# Shaping a nanobody against the ribonuclease P protein

The target is the ribonuclease P protein component from Campylobacterales, possibly a single domain of it: MSCLSKEYRLNSSRDFRQIYQSGKKWHTPSFVAFFRSSEKLEIGFVTSKKVGNAVFRNKARRRLRAIVLENENIIITGKYVFVAKDELFNKSYIELQKDFNFAFKRLNLYK

The starting nanobody, numbered sequentially along its chain like the target: QVQLVETGGGLVQPGGSLRLSCTASGFTSSYGSMNWVRQAPGKGLEWLSGILIDVDVEYYVDSVKGRFTISRDNAKNTLYLQMNSLQPDDTAVYFCARDDSRESDLGLAFDYWGQGTQVTVSS

Predicted starting complex, target first:
């Protein structure tokens, strides 16, 4: 199972708090990325209530999940949270990849 | 030129409520976060709650979750903290703090701070 299975999901506001207290962040046009160093790779996806209805929010999660899955073997181990913005719906996959790559380079998150 | 001003502190009995306000002026960035931080007598700074400026996502320290609610009024450039079920342990100076950058080390390294407002909870 990849990092996107149930075993690897962040599940609580407690996980969010830990990342906010000791992690780093980067704002892109499509999302905000949060990272905290940890011994396990765990990934969470959050959508704002500004991001459409449930169908749209689920689409945002799926798109970000796909990009993370493509990169899971080259990013450093730790806890990641992606907070989707409404701009994400208007982005091509290539544009999302550019936002992801820029954020991960700025935060030094590649192995 | 940039400024954060807190209001709404005061004296309240245990179990009572207060609403703090933080008015922001002079800021032009659409990135970052707005936060509430408190300092109890003789103690260090304790981060309580924050909200991301470019999304409507809020987060809390466990000790205040369910009792405190953070919110913003974008039209008034004002951040709020609704505090319910206040206890003597909540006595502190409450600060509004803002991170205005696309990148930050999270924690208490905020770019801008207000002067704080005193909240006192006692019988």
């Amino acid at each position: 199972m990849s990092c996107l299975s149930k075993e690897y999901r962040l599940n609580s506001s407690r996980d969010f708090r830990q990342i906010y207290q000791s992690g780093k962040k980067w704002h892109t046009p499509s999302f905000v990325a949060f990272f905290r160093s940890s011994e396990k790779l765990e990934i969470g996806f959050v959508t704002s209530k500004k991001v459409g209805n449930a169908v749209f929010r689920n689409k945002a999660r799926r798109r970000l999940r796909a990009i993370v899955l493509e990169n899971e073997n080259i990013i450093i181990t730790g806890k990641y949270v992606f907070v989707a913005k409404d701009e994400l719906f208007n982005k091509s996959y290539i544009e999302l990849q550019k936002d992801f790559n820029f954020a991960f380079k700025r935060l030094n998150l590649y192995k | 030129q940039v400024q954060l001003v807190e209001t709404g502190g005061g004296l309240v009995q245990p179990g009572g409520s207060l609403r703090l306000s933080c008015t922001a002026s002079g800021f032009t960035s659409s990135y970052g976060s707005m936060n509430w931080v408190r300092q109890a007598p003789g103690k260090g700074l304790e981060w309580l709650s924050g909200i991301l400026i470019d999304v409507d996502v809020e987060y809390y320290v466990d000790s205040v979750k369910g009792r405190f609610t953070i919110s913003r009024d974008n039209a008034k450039n004002t951040l709020y903290l609704q505090m319910n079920s206040l206890q003597p342990d909540d006595t502190a100076v409450y600060f509004c703090a803002r991170d205005d950058s696309r990148e930050s080390d999270l924690g208490l390294a905020f770019d801008y701070w207000g002067q704080g407002t005193q909240v006192t909870v006692s019988s």

All structures and binding effects here are computed predictions, and none is an experimental measurement.

## 1. R102→K/S104→T/D105→P

Problem: Suppose R102→K/S104→T/D105→P were introduced into the binder's CDR3 loop. What would happen to binding?

Solution: It would probably weaken. Neither this variant nor the starting design can be placed reliably on the target, so no contacts explain the result. The starting design is the current lead.

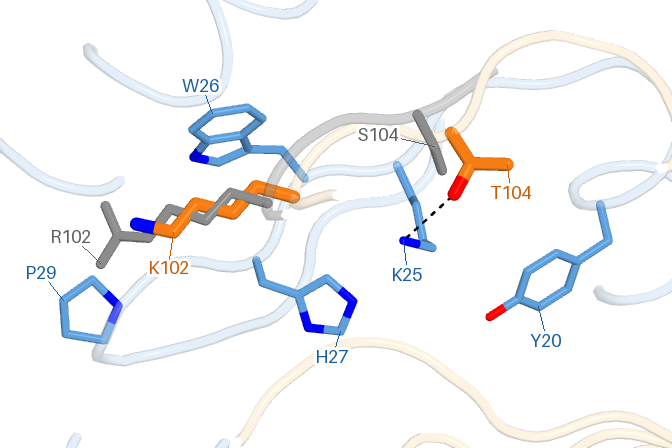
Binder replacements S104→T and R102→K near target Y20, K25, W26, H27 and P29, with old side chains gray, new ones orange and target residues blue. Throughout, dashed lines are the polar contacts of just the one model drawn; the discussion ignores those that don't recur across predictions.

## 2. L106→Y

Problem: How is binding affected by L106→Y in CDR3?

Solution: Negatively, according to the prediction. A larger, aromatic side chain takes the place of leucine, but its surroundings are too uncertain to suggest a cause.

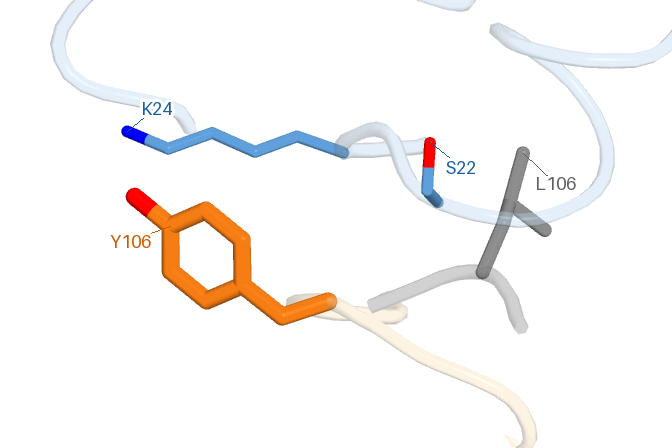
Binder L106→Y near target S22 and K24, with the old binder overlaid on the new pose.

## 3. D54→Q

Problem: Claim: the CDR2 variant D54→Q is predicted to bind better than the current lead. Agree or disagree?

Solution: Disagree; it is expected to bind worse. The binder gives up a negative charge, though without a dependable pose the loss cannot be tied to a target partner.

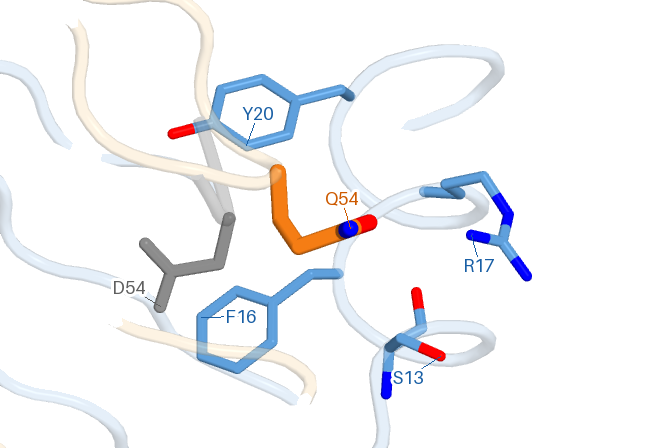
Binder D54→Q near target S13, F16, R17 and Y20, with the old binder overlaid on the new pose.

## 4. Y31→F/V57→L/S104→Y

Problem: Suppose the binder took Y31→F/V57→L/S104→Y, one replacement in each CDR. What would happen to binding?

Solution: It would likely weaken. CDR1 loses a hydroxyl while CDR2 and CDR3 gain bulk. The binder's placement stays unclear, and no single replacement can be blamed.

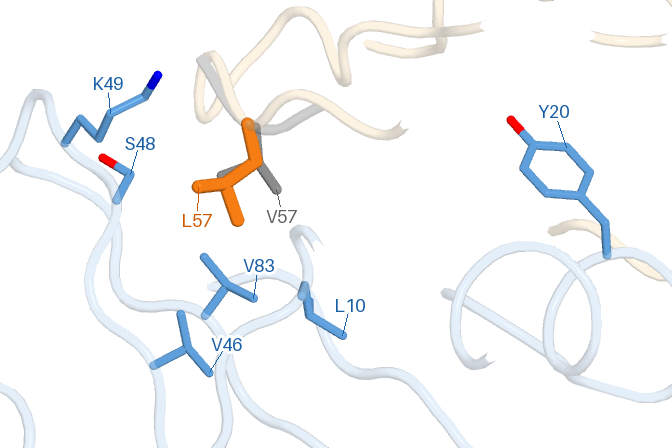
Binder V57→L among target L10, Y20, V46, S48, K49 and V83.

## 5. L52→M/D56→N/R102→T

Problem: How does binding respond to L52→M/D56→N/R102→T, spanning CDR2 and CDR3?

Solution: The predicted effect is negative. Two charges disappear and a leucine becomes a more flexible methionine, but there is no trustworthy complex to show which matters.

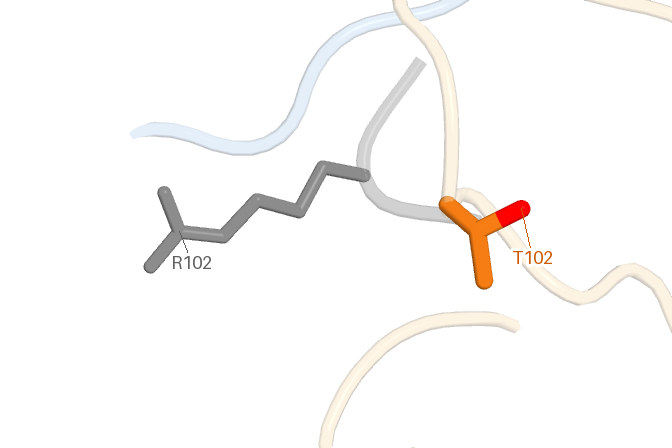
Binder R102→T, with the old binder overlaid on the new pose and no target residue near enough to draw.

## 6. R102→G/S104→D/D105→V

Problem: Claim: R102→G/S104→D/D105→V in CDR3 improves predicted binding over the current lead. Agree or disagree?

Solution: Disagree; computed binding is worse. The loop loses a positive charge and its aspartate moves over by one position. With the pose still unresolved, the reason is unknown.

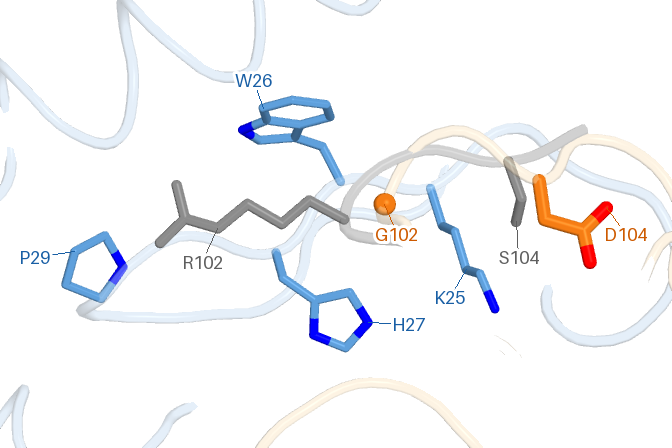
Binder R102→G and S104→D near target K25, W26, H27 and P29.

## 7. E103→G

Problem: Suppose E103→G were introduced into CDR3. What would happen to binding?

Solution: It would likely improve, and this variant becomes the current lead. The binder now takes a definable position, in which its G103 only grazes target K25 and W26.

So faint a contact hardly explains the gain. Removing the side chain may relieve crowding, or glycine's flexibility may let neighboring CDR3 residues settle against the target.

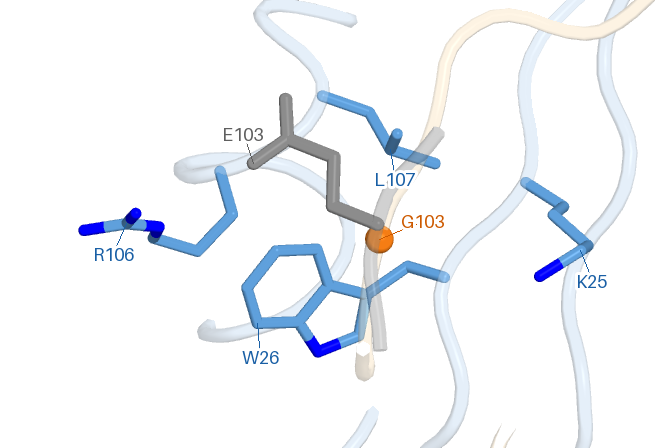
Binder E103→G near target K25, W26, R106 and L107.

## 8. D56→Q/V57→F/F110→K

Problem: How is binding affected by D56→Q/V57→F/F110→K, spanning CDR2 and CDR3?

Solution: Very positively, in the prediction. This variant becomes the current lead, carrying E103→G with it.

Binder V57 rests only against target V83, whereas F57 also reaches Y20, F34 and V46. An aromatic ring plausibly fills this hydrophobic patch better than a short valine. Binder Q56 gives up the salt bridge of D56 to target K50, but stays against that lysine and adds a backbone hydrogen bond with target S48. Binder position 110 has no lasting contact before or after.

Elsewhere, binder W47 and V61 now meet target Q21, and binder L106 meets target S22. Binder G32, L52 and Y59 lose contacts with target H27, V83 and F16, respectively. F57 is a tempting explanation, but the three replacements arrive together and share the credit.

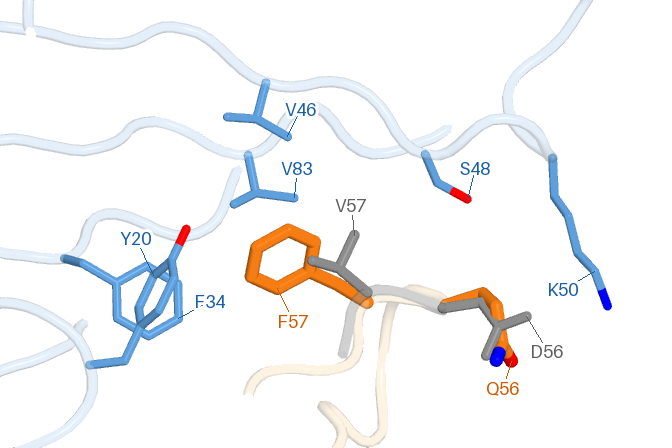
Binder V57→F and D56→Q with target Y20, F34, V46, S48, K50 and V83.

## 9. F57→V/R102→K/G103→T

Problem: Claim: F57→V/R102→K/G103→T gives a better predicted binder than the current lead. Agree or disagree?

Solution: Disagree; it is predicted to bind far worse, and it no longer has a reliable pose.

In the current lead, binder F57 covers the hydrophobic patch, while binder R102 lies against target W26 and pairs its backbone with that of target H27. This variant alters both residues and removes the glycine at 103. Any of these could hurt, and their effects cannot be separated.

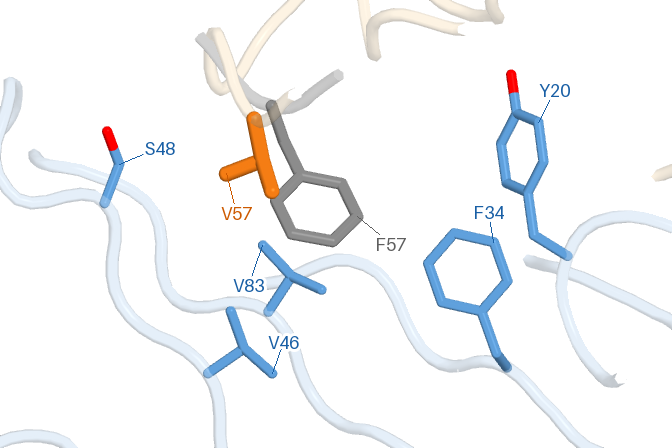
Binder F57→V with target Y20, F34, V46, S48 and V83.

## 10. D105→V

Problem: Suppose CDR3 took D105→V alone. What would happen to binding?

Solution: Probably little change at all, so the current lead stays. Aspartate and valine both just brush target G23 and K24. Despite the nearby lysine, the negative charge seems to contribute little.

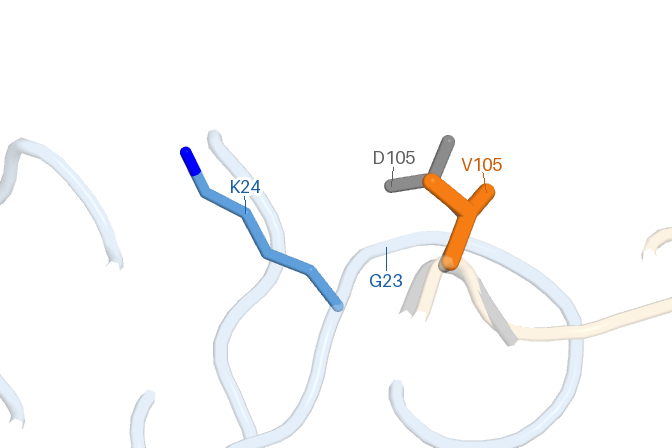
Binder D105→V beside target G23 and K24.

## 11. G107→T

Problem: How is binding affected by G107→T in CDR3?

Solution: Very negatively, as modelled. Binder G107 makes only glancing contact with target Y20 and Q21, while T107 sits against target S22.

An added contact is therefore no guarantee of a gain. The branched side chain may crowd the target or restrict a backbone shape that glycine allows.

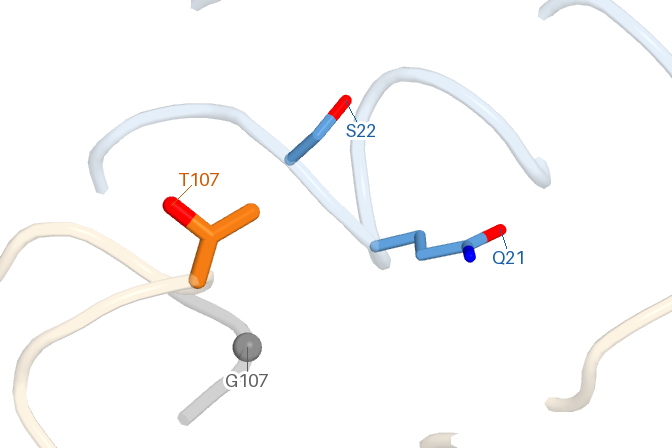
Binder G107→T beside target Q21 and S22.

## 12. D99→T

Problem: Claim: the CDR3 variant D99→T is expected to bind better than the current lead. Agree or disagree?

Solution: Disagree; predicted binding is far worse. Binder D99 forms a salt bridge with target K25, which the neutral threonine scarcely reaches. Binder D62 also loses its contact with target R17.

Because this replacement is made alone, it points to the charge pair with K25 as an important anchor.

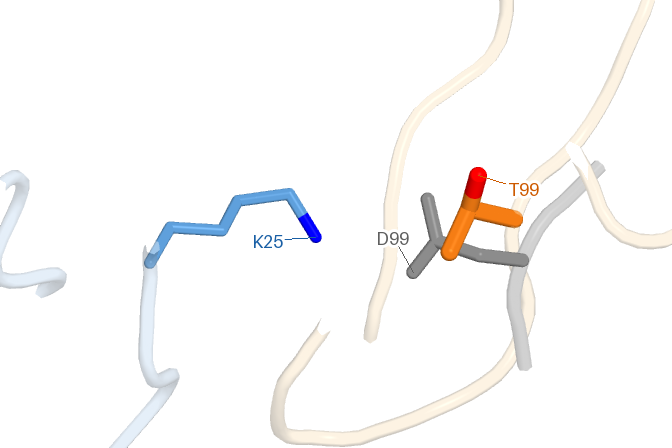
Binder D99→T beside target K25.

## 13. D105→S

Problem: Suppose D105→S were introduced into the binder. What would happen to binding?

Solution: It would likely stay about the same, and the current lead is kept. Serine, like aspartate, only skims target G23 and K24. Acidic, hydrophobic and small polar side chains fare alike here, which suggests a tolerant position.

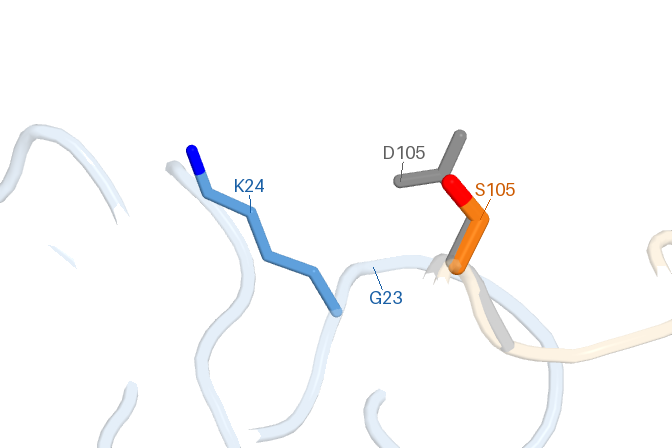
Binder D105→S beside target G23 and K24.

## 14. G107→N

Problem: How does binding respond to G107→N in CDR3?

Solution: The prediction is strongly negative. Glycine's light touch on target Y20 and Q21 goes, and asparagine finds no consistent partner.

The wider interface shifts too. Binder W47, F57 and Y59 lose target Q21, Y20 and F34, respectively, while binder Y59, D62 and L106 pick up target F16, S13 and I19. Since threonine and asparagine both fare badly with different contacts, the loop probably depends on glycine's small size or flexibility.

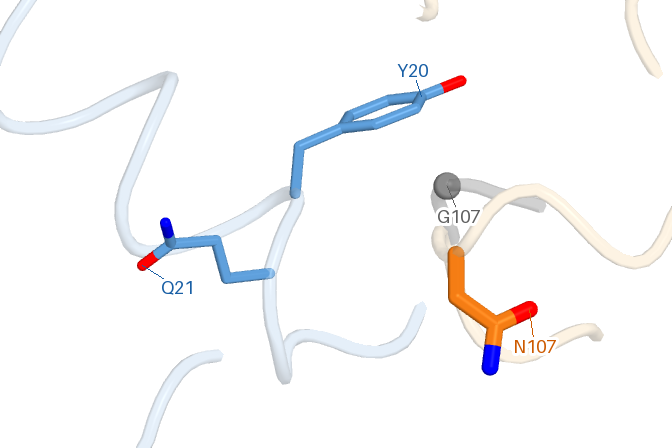
Binder G107→N near target Y20 and Q21.

## 15. Y59→L/G103→Q/L106→Q

Problem: Claim: Y59→L/G103→Q/L106→Q improves on the current lead's predicted binding. Agree or disagree?

Solution: Disagree; it is computed to bind worse. Binder Y59 lies against target Y20 and F34, and leucine keeps only Y20. Binder L106 nestles among target Y20, S22, G23, K24, K25 and F34, with a hydrogen bond between its backbone and that of G23. The polar Q106 merely grazes S22 and G23.

There are additions: binder Q103 reaches target W26 and L107, binder W47 meets target R17, and binder S101 and S104 gain contacts with target K25. However, binder F57, V61 and D62 lose target F34, Q21 and R17, respectively. Poorer hydrophobic cover around target F34 is a plausible cause, though no replacement is isolated.

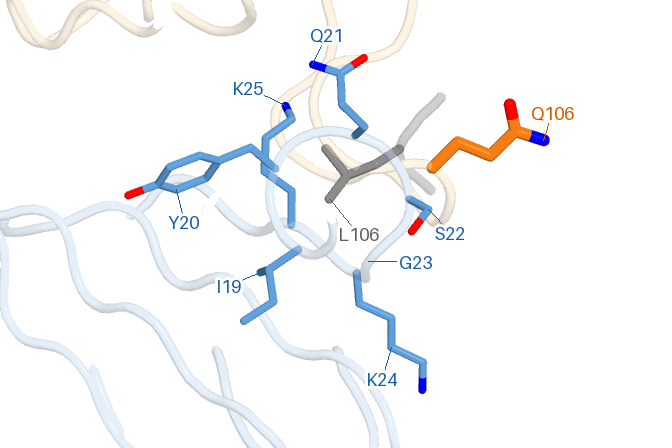
Binder L106→Q along target I19 through K25.

## 16. D99→T/R102→G/D105→V

Problem: Suppose CDR3 took D99→T/R102→G/D105→V. What would happen to binding?

Solution: It would probably weaken greatly, and the binder can no longer be placed with confidence. It loses the aspartate that pairs with target K25 and the arginine side chain that lies against target W26.

Alone, D99→T already causes a large predicted loss and D105→V changes little. R102→G may add to the damage, but its share is unknown.

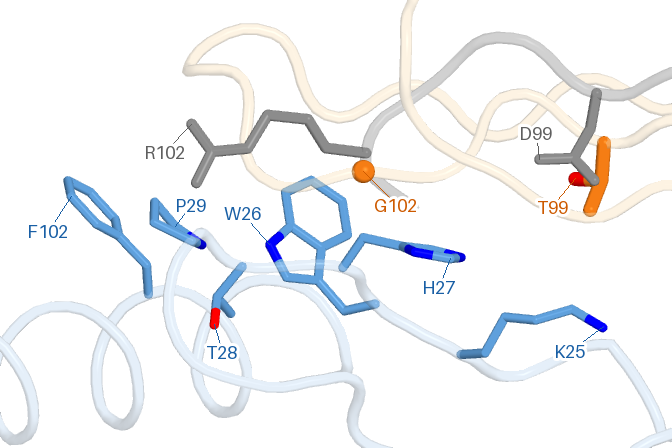
Binder R102→G and D99→T near target K25, W26, H27, T28, P29 and F102.

## The resulting design

The best design is variant 8, which carries D56→Q/V57→F/E103→G/F110→K. It is predicted to bind far better than the start, with moderate confidence in its modelled interface.

Its sequence: QVQLVETGGGLVQPGGSLRLSCTASGFTSSYGSMNWVRQAPGKGLEWLSGILIDVQFEYYVDSVKGRFTISRDNAKNTLYLQMNSLQPDDTAVYFCARDDSRGSDLGLAKDYWGQGTQVTVSS

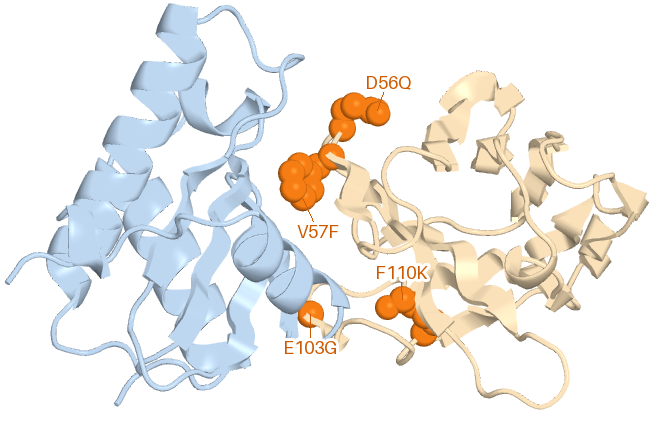
The whole final complex, with the target pale blue, the binder pale orange and side chains that differ from the start as orange spheres.

## What this target wants from a binder

The predictions favor hydrophobic cover over target Y20, F34, V46 and V83. Aromatic F57 and Y59 and aliphatic L52, V55 and L106 supply it from the binder's loops, helped by framework W47. Variants that shrink 57 or 59, or make 106 polar, fare worse, though always alongside other replacements.

Around that patch, the favored design sets acidic side chains against basic ones: binder D99 with target K25, binder D54 with target K85, and binder D62 with target R17. The clearest case is for keeping D99. Not every salt bridge is needed, since neutral binder Q56 serves beside target K50. Binder R102, S104 and L106 add backbone hydrogen bonds along target H27, K25 and G23.

Finally, the predictions favor glycine at binder 103 and 107, probably for room or loop shape. They argue against glutamate at 103 and against threonine or asparagine at 107, while binder 105 accepts aspartate, valine or serine. All three positions touch the target only lightly, so sparse contact alone does not make a residue safe to replace.